# Reading a minibinder's interface, mutation by mutation

Our target is a response regulatory domain-containing protein: MPAEILIIEDNPMNMELARDLLESRGYRVREAVTALEGIESIHASLPDLVLMDIQLPGMDGLSATRLLRQDENLKDLIIIALTAHAMKGDEQKVMEAGCNGYMSKPIDTRLFHATIARFLKEKETRSQSGNGI

Our starting minibinder is: MTDAERAERIRIVLEKLDGLSDALNAVVAYFGAISDASEGGLTPAESRAYMALVDDLTAQYMGYIAVALPLRREQKAAERRARRRHGLHPPR

Predicted complex (target, then binder):
């Protein structure tokens, strides 16, 4: 019954780091290296959470998120953006596209698990009473 | 290398990554404070310094990740070999 997390990331080192961190905590991991592959994976089987790299070649992660949010069955899917460190304004674009939150790259290995766990717990609470990002 | 030696190298690399994360967070906090205190945000010179520092620390961080990941892969492989040699299944 471990949570399943889909990682959408084209950089193999970032992918391997995220997979290693998630598997070390017992999560199940799926990978996709393009936005389209990720979208197909989501439609085939709904993951508990998606880590979406914003900087994808071809269809970028914000466009992918907007497309996913057009599907009513996916409105409650947790999508966490992975993005380079950014100043004020860039976080707003991520949230406006429909992401539930974001993490900066490079991933802080100490904070990564707490962030993932928090969003999964907030998903549980949100289905009962409200949201808390 | 032995399992113990590999584990120690992994521990050392993780400690270095912690220090780089702390440094990166400090840079982000410092320039964020400057930006918040200024009506126009960072000056062009401040923005260039910020981006240069973040890029440098990020490159160092990813360099240590490149060391850690192969060690982690071999650690997992060694654990699988040890389980096969002893015929053990994880207790649960």
């Amino acid at each position: 019954m471990p949570a399943e997390i889909l990682i959408i990331e084209d950089n193999p080192m970032n992918m391997e780091l995220a997979r290693d961190l998630l598997e070390s905590r017992g999560y199940r991991v799926r990978e996709a290296v393009t936005a389209l592959e990720g979208i197909e994976s989501i439609h085939a089987s709904l993951p508990d959470l998606v880590l979406m790299d914003i900087q994808l070649p071809g269809m970028d992660g914000l466009s992918a998120t907007r497309l996913l949010r057009q599907d009513e069955n996916l409105k409650d899917l947790i999508i966490i953006a992975l993005t380079a460190h950014a100043m004020k304004g860039d976080e707003q674009k991520v949230m406006e596209a429909g992401c539930n939150g974001y993490m900066s790259k490079p991933i802080d290995t100490r904070l990564f698990h707490a962030t993932i766990a928090r969003f999964l717990k907030e998903k549980e609470t949100r289905s009962q009473s409200g949201n808390g990002i | 290398m032995t399992d113990a030696e590999r584990a120690e190298r992994i521990r050392i690399v993780l400690e270095k990554l912690d220090g780089l994360s702390d440094a990166l967070n400090a840079v982000v906090a410092y320039f964020g404070a400057i930006s918040d205190a200024s009506e126009g945000g960072l000056t062009p010179a401040e923005s260039r310094a910020y981006m240069a520092l973040v890029d440098d620390l990020t490159a160092q961080y990813m360099g240590y990740i490149a060391v850690a990941l192969p060690l982690r892969r071999e650690q997992k492989a060694a654990e699988r070999r040890a389980r096969r040699r002893h015929g053990l299944h994880p207790p649960r």

Every structure and binding effect we discuss is a computed prediction, and none is measured.

## R73H

We assess R73H, in the binder's second helix, and the design is predicted to fall far short of the start, our current lead. Arg73 rests against the target's Glu16 and forms a salt bridge with it. With histidine, no reliable binding pose emerges, plausibly because this shorter, mostly neutral side chain cannot sustain the charge pairing.

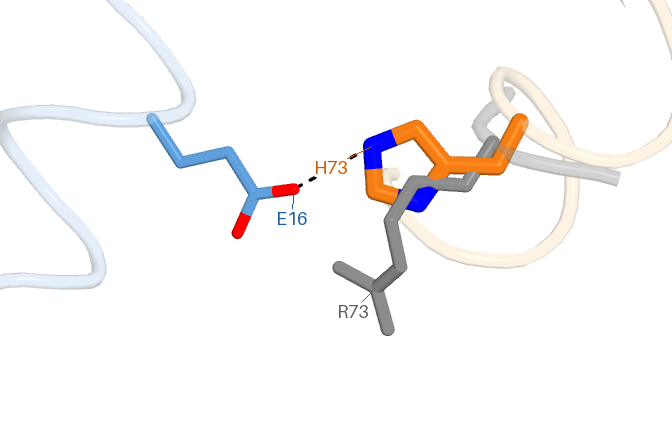
R73H beside target Glu16, with the old side chain in gray, the new one in orange and the target in blue. In every panel, a dashed line is a polar contact in that particular model; only those that persist from model to model count as bonds in the text.

## Y61N

Once Y61N is made, the modelled interaction is severely undermined. Tyr61, in the second helix, lies against target Pro106 and hydrogen-bonds to the backbone of target Ile107. The asparagine design cannot be placed with confidence, which suggests that this target loop needs the ring's surface, the hydroxyl's reach, or both.

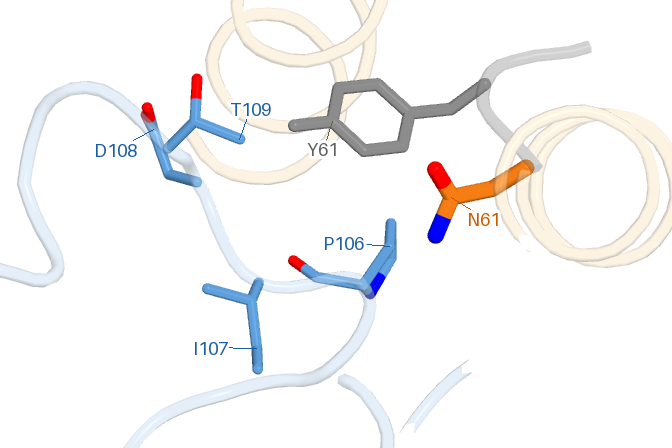
Y61N laid onto the earlier pose, with target Pro106, Ile107, Asp108 and Thr109.

## R72N

It would seem that R72N leaves predicted affinity about where it was. On the second helix, the salt bridge from Arg72 to target Asp20 becomes a hydrogen bond, and binder Arg73 stops packing against target Glu16. A neutral polar contact appears sufficient in this setting. The start remains the current lead.

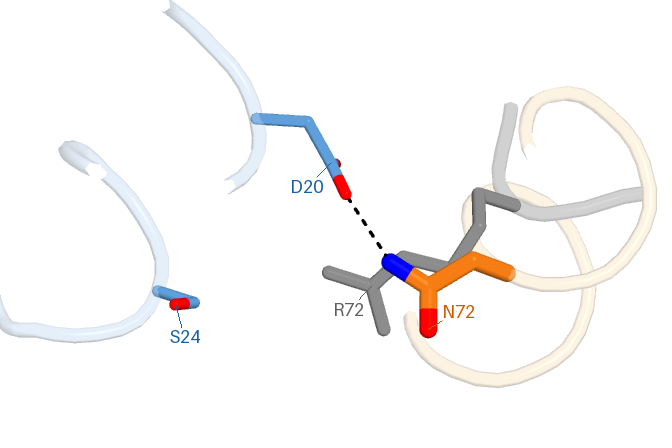
R72N with target Asp20 and Ser24.

## S35Y

Where S35Y is made, computed affinity drops steeply. Ser35, in the binder's first helix, only grazes target Met87, and with tyrosine the binding pose becomes uncertain. There is little contact to lose here, so we might infer that the large ring crowds the target loop.

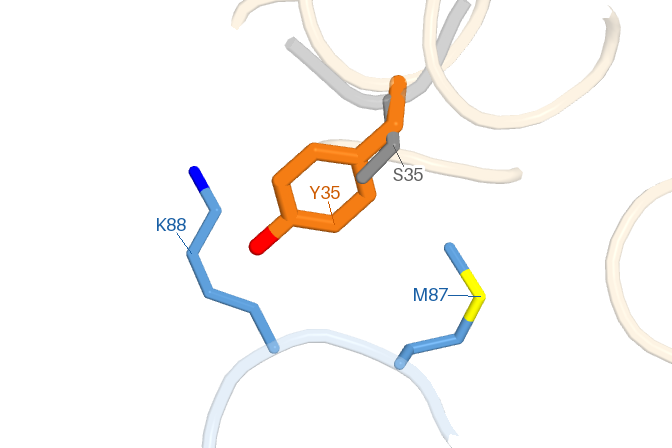
S35Y overlaid on the earlier pose, near target Met87 and Lys88.

## N25W

Applied to this binder, N25W is predicted to be detrimental to binding. Asn25 sits in the first helix, just brushing target Asp108, and the tryptophan design has no dependable pose. A bulky, largely nonpolar ring may be a poor neighbour for that acidic side chain.

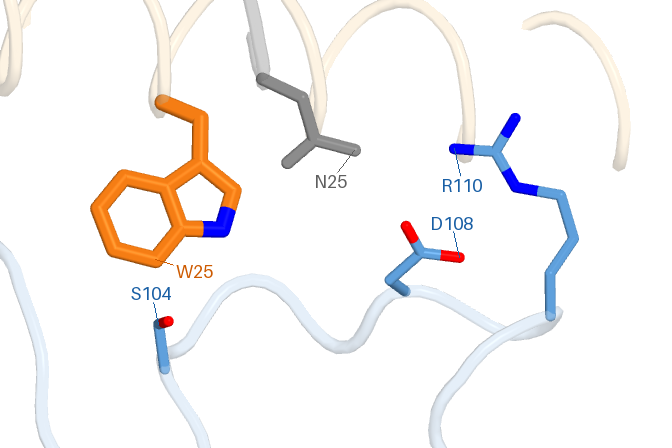
N25W with target Ser104, Asp108 and Arg110.

## R73L

We assess R73L, and in the prediction it underperforms the current lead by a wide margin. Leucine offers a hydrophobic surface but has no charge to pair with target Glu16, and the complex is left unresolved. Taken with the histidine result, this points to the length and positive charge of binder Arg73 as what matters.

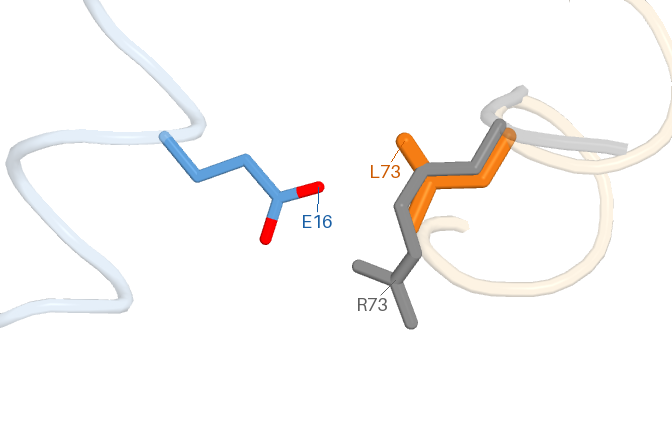
R73L laid onto the earlier pose, beside target Glu16.

## G32E

Once G32E is made, the predicted interaction is greatly strengthened. Gly32, in the first helix, hardly reaches target Met87. Glutamate packs against that methionine and hydrogen-bonds to the backbone of target Lys88. Elsewhere, binder Tyr50 gains a hydrogen bond to the backbone of target His85, while binder Arg73 loses its packing against Glu16.

Why might glutamate suit this loop? Its carbon stem can cover nonpolar surface while its tip accepts a hydrogen bond, and replacing glycine also tends to steady a helix. We carry G32E forward in the current lead.

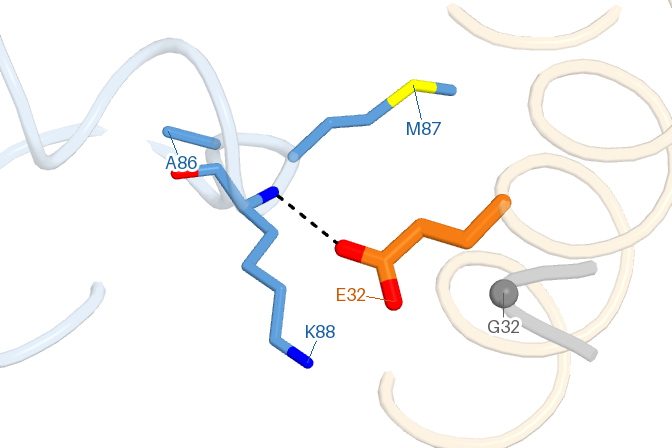
G32E with target Ala86, Met87 and Lys88.

## L42E

It would seem that L42E leaves computed affinity much lower. Leu42, in the loop between the binder's helices, leans on target Met87, whereas glutamate finds no lasting contact. Binder Glu32 also loses its packing against Met87, and binder Tyr50 its bond to the His85 backbone. The leucine probably helps hold this whole cluster around the methionine, so we keep it.

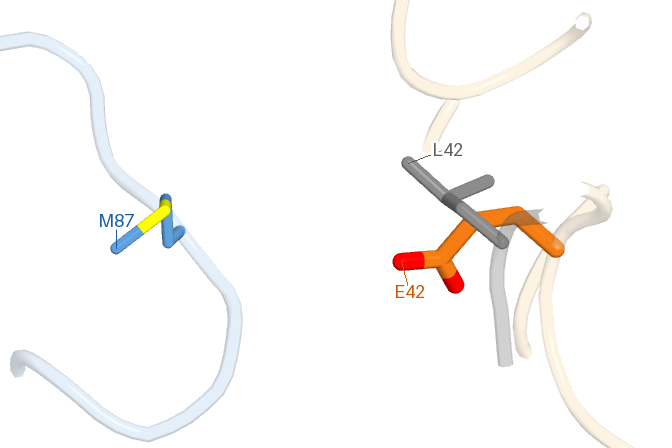
L42E beside target Met87.

## T58G

Where T58G is made, predicted affinity falls sharply. Thr58, in the second helix, sits against target Pro106, and the glycine design yields no trustworthy pose. Removing the side chain takes away packing surface and may also loosen the helix. We cannot separate those effects here.

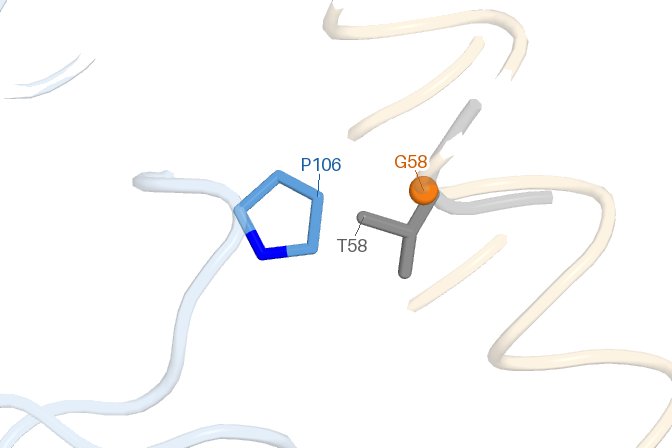
T58G beside target Pro106.

## D22A

Applied to the current lead, D22A is predicted to be highly detrimental. Asp22, in the first helix, forms a salt bridge with target Arg110. With alanine, the binder's placement becomes doubtful. Since alanine is comfortable in helices, the missing charge pair is a likelier cause than a damaged fold.

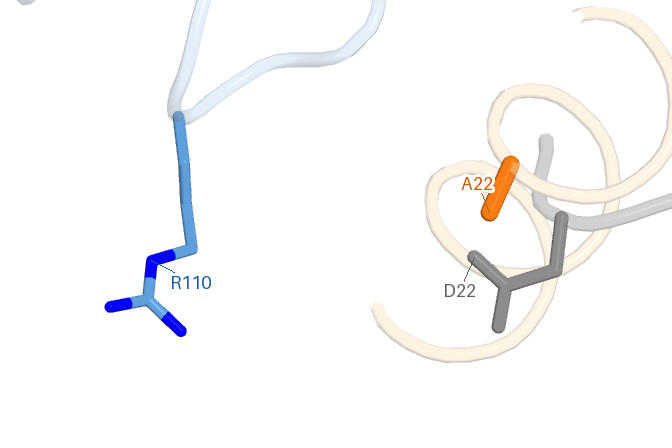
D22A beside target Arg110.

## Y61V

We assess Y61V, and the design is expected to bind far more weakly than the current lead. Valine is hydrophobic, but it is short and has no hydroxyl to offer the backbone of target Ile107. No convincing pose results, so hydrophobic character alone seems insufficient next to target Pro106.

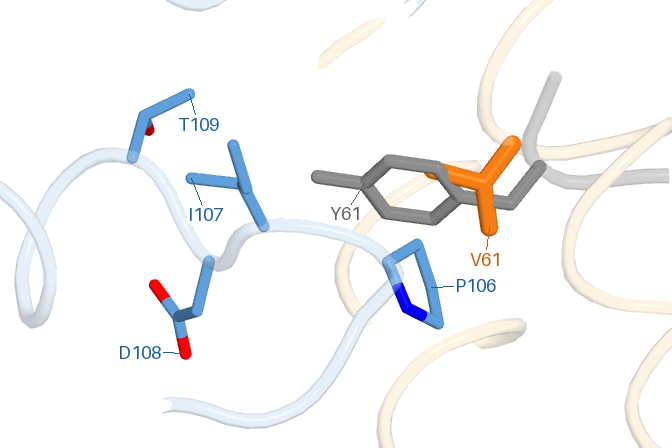
Y61V overlaid on the earlier pose, with target Pro106 through Thr109.

## F31Q

Once F31Q is made, the computed interaction is badly undermined. Phe31, in the first helix, makes only glancing contact with target Met87, yet the glutamine design has no reliable pose. That contact hardly explains so large a loss. Perhaps the ring supports the binder's own fold.

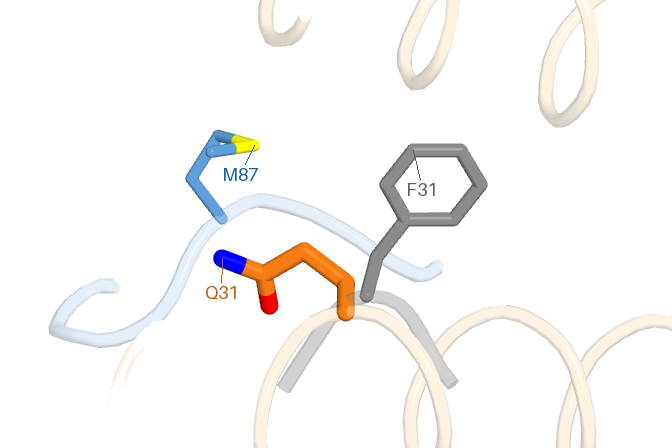
F31Q beside target Met87.

## Y50R

It would seem that Y50R leaves predicted affinity lower. At this second-helix position, both tyrosine and arginine pack against target Met87 and hydrogen-bond to the backbone of target His85, so the contacts do not explain the difference. A rigid ring may make them at less cost than a flexible, charged chain. The current lead still carries only G32E.

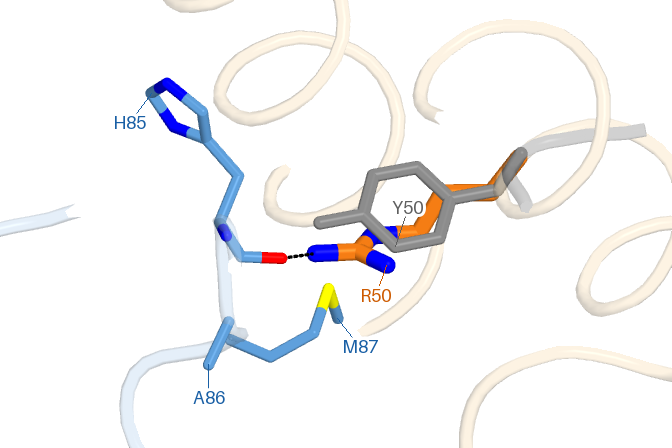
Y50R with target His85, Ala86 and Met87.

## I65V

Where I65V is made, this binder's modelled affinity climbs. Ile65, in the second helix, nestles against Met13 and Leu17 on a target helix, and the smaller valine keeps both partners. Farther away, binder Asp18 gains a backbone hydrogen bond to target Arg110. Trimming the side chain may let the binder settle a little differently. I65V joins G32E in the current lead.

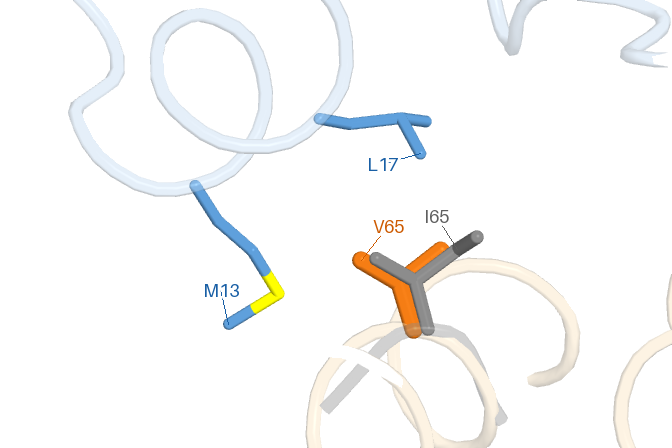
I65V with target Met13 and Leu17.

## R72N with G32E and I65V

Applied to this version of the binder, R72N is predicted to be strongly detrimental. Here Arg72 both packs against target Asp20 and forms a salt bridge with it. Asparagine substitutes a hydrogen bond, and binder Leu69 picks up contact with Asp20.

Recall that the same mutation makes little difference in the starting design. The current lead may depend more on the arginine, as its added packing hints. Tolerance in one background need not transfer to another, and we keep Arg72.

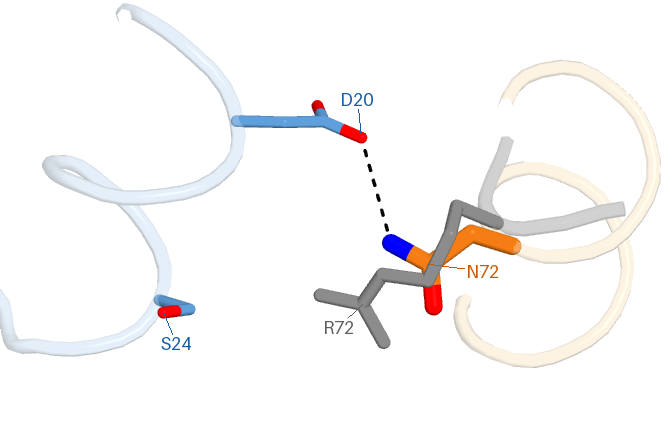
R72N shown with the target's Asp20 and Ser24.

## Y61A

We assess Y61A, and its predicted binding trails the current lead by a long way. Alanine removes both the ring that covers target Pro106 and the hydroxyl that can reach the Ile107 backbone, leaving the pose uncertain. Asparagine, valine and alanine all fare similarly, though none tells us whether ring or hydroxyl matters more.

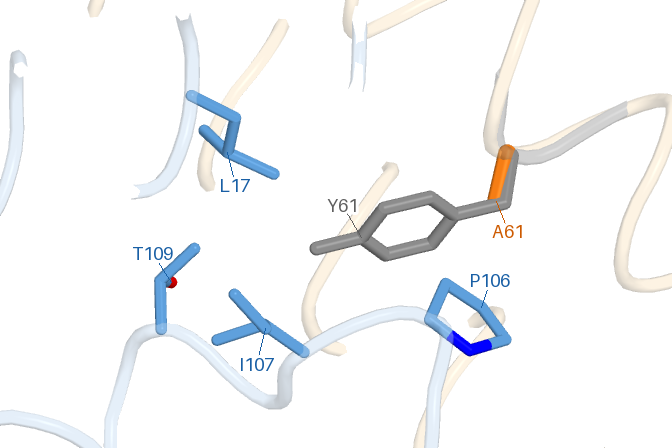
Y61A laid onto the earlier pose, with target Leu17, Pro106, Ile107 and Thr109.

## A68L

Once A68L is made, the modelled interaction is strengthened. Ala68, in the second helix, has no consistent contact with the target, and leucine just reaches target Leu17. Meanwhile, packing against target Met13 shifts from binder Val65 and Ala66 to binder Leu69. The direct contact is light, so the gain may owe something to this rearrangement of the hydrophobic patch. We add A68L to the current lead.

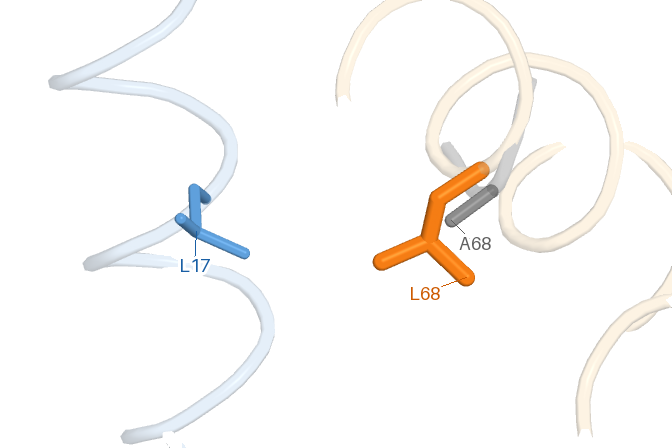
A68L beside target Leu17.

## V28F

It would seem that V28F leaves computed affinity roughly unchanged. Val28, in the first helix, contacts target His85, while phenylalanine lies against target Ala86 and Ser104 instead. Binder Tyr50 gains a hydrogen bond to His85, but binder Leu24 loses its packing against His85, as does binder Leu42 against target Met87. Gains and losses appear to cancel, and we retain valine.

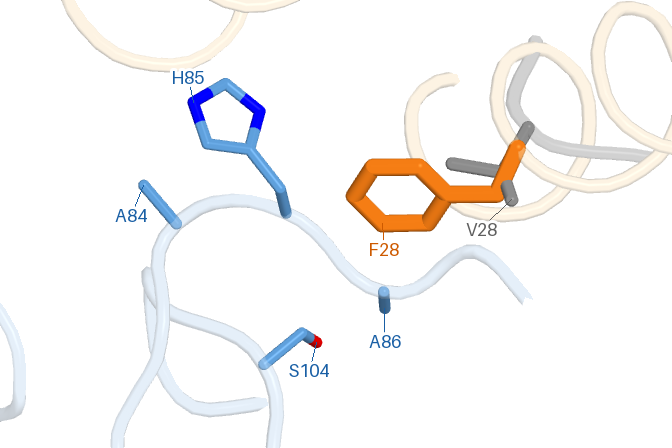
V28F with target Ala84, His85, Ala86 and Ser104.

## A66W

Where A66W is made, predicted affinity is essentially preserved. Ala66, in the second helix, only skims target Met13, and tryptophan packs against it. The added contact brings no clear benefit, perhaps because other binder residues already cover that methionine. The current lead keeps alanine.

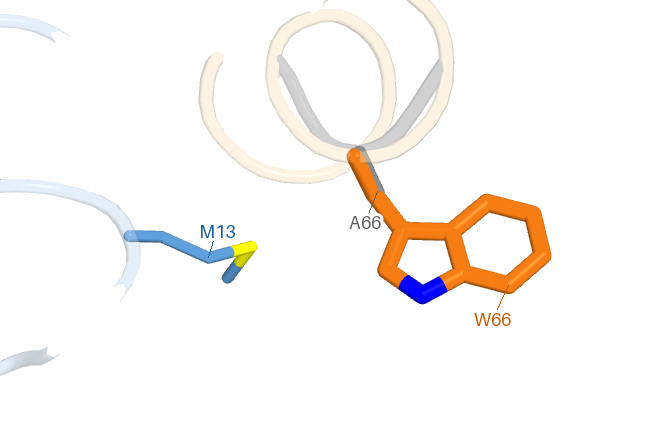
A66W beside target Met13.

## G32E, I65V and A68L together

The best design in the series carries G32E, I65V and A68L. It is predicted to bind far better than the start, and its interface is modelled with confidence.

Its sequence is: MTDAERAERIRIVLEKLDGLSDALNAVVAYFEAISDASEGGLTPAESRAYMALVDDLTAQYMGYVAVLLPLRREQKAAERRARRRHGLHPPR

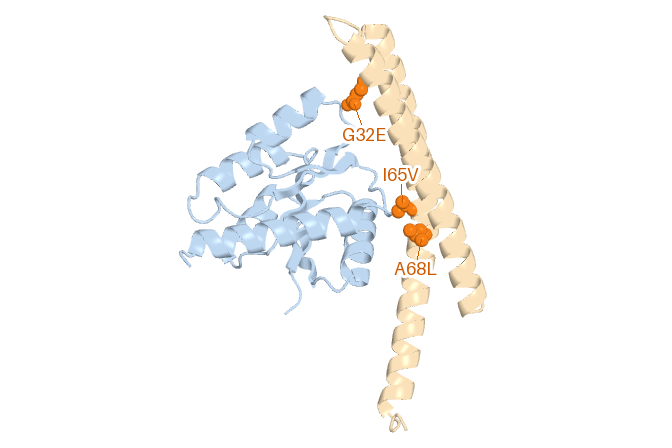
The whole final complex, with the target in pale blue, the binder in pale orange and the side chains changed by G32E, I65V and A68L as orange spheres.

## What this target wants from a binder

Around the target's His85, Met87 and Lys88, the predictions favor nonpolar packing combined with hydrogen bonds to the backbone. On the binder, that means glutamate at 32, leucine at 42 and tyrosine at 50, with Phe31 retained. Binder Asp36 pairs with Lys88, though no mutation tests it.

Along the target loop from Pro106 to Arg110, they favor binder Thr58 and Tyr61 against the proline, with the tyrosine also reaching the backbone, and an acidic residue at binder position 22 facing the arginine.

On the target helix bearing Met13 and Leu17, they favor aliphatic side chains, with valine at binder position 65 and leucine at 68. The neighbouring target acids, Glu16 and Asp20, suit long, positive partners, namely binder Arg73 and Arg72, although the need for Arg72 depends on the background.

The predictions argue against shrinking binder positions 58 or 61, removing the charge at 22 or 73, putting polar or charged replacements at 31, 42 or 50, and placing large aromatic rings at 25 or 35. Extra bulk at 28 or 66 is tolerated, but brings no expected gain in binding.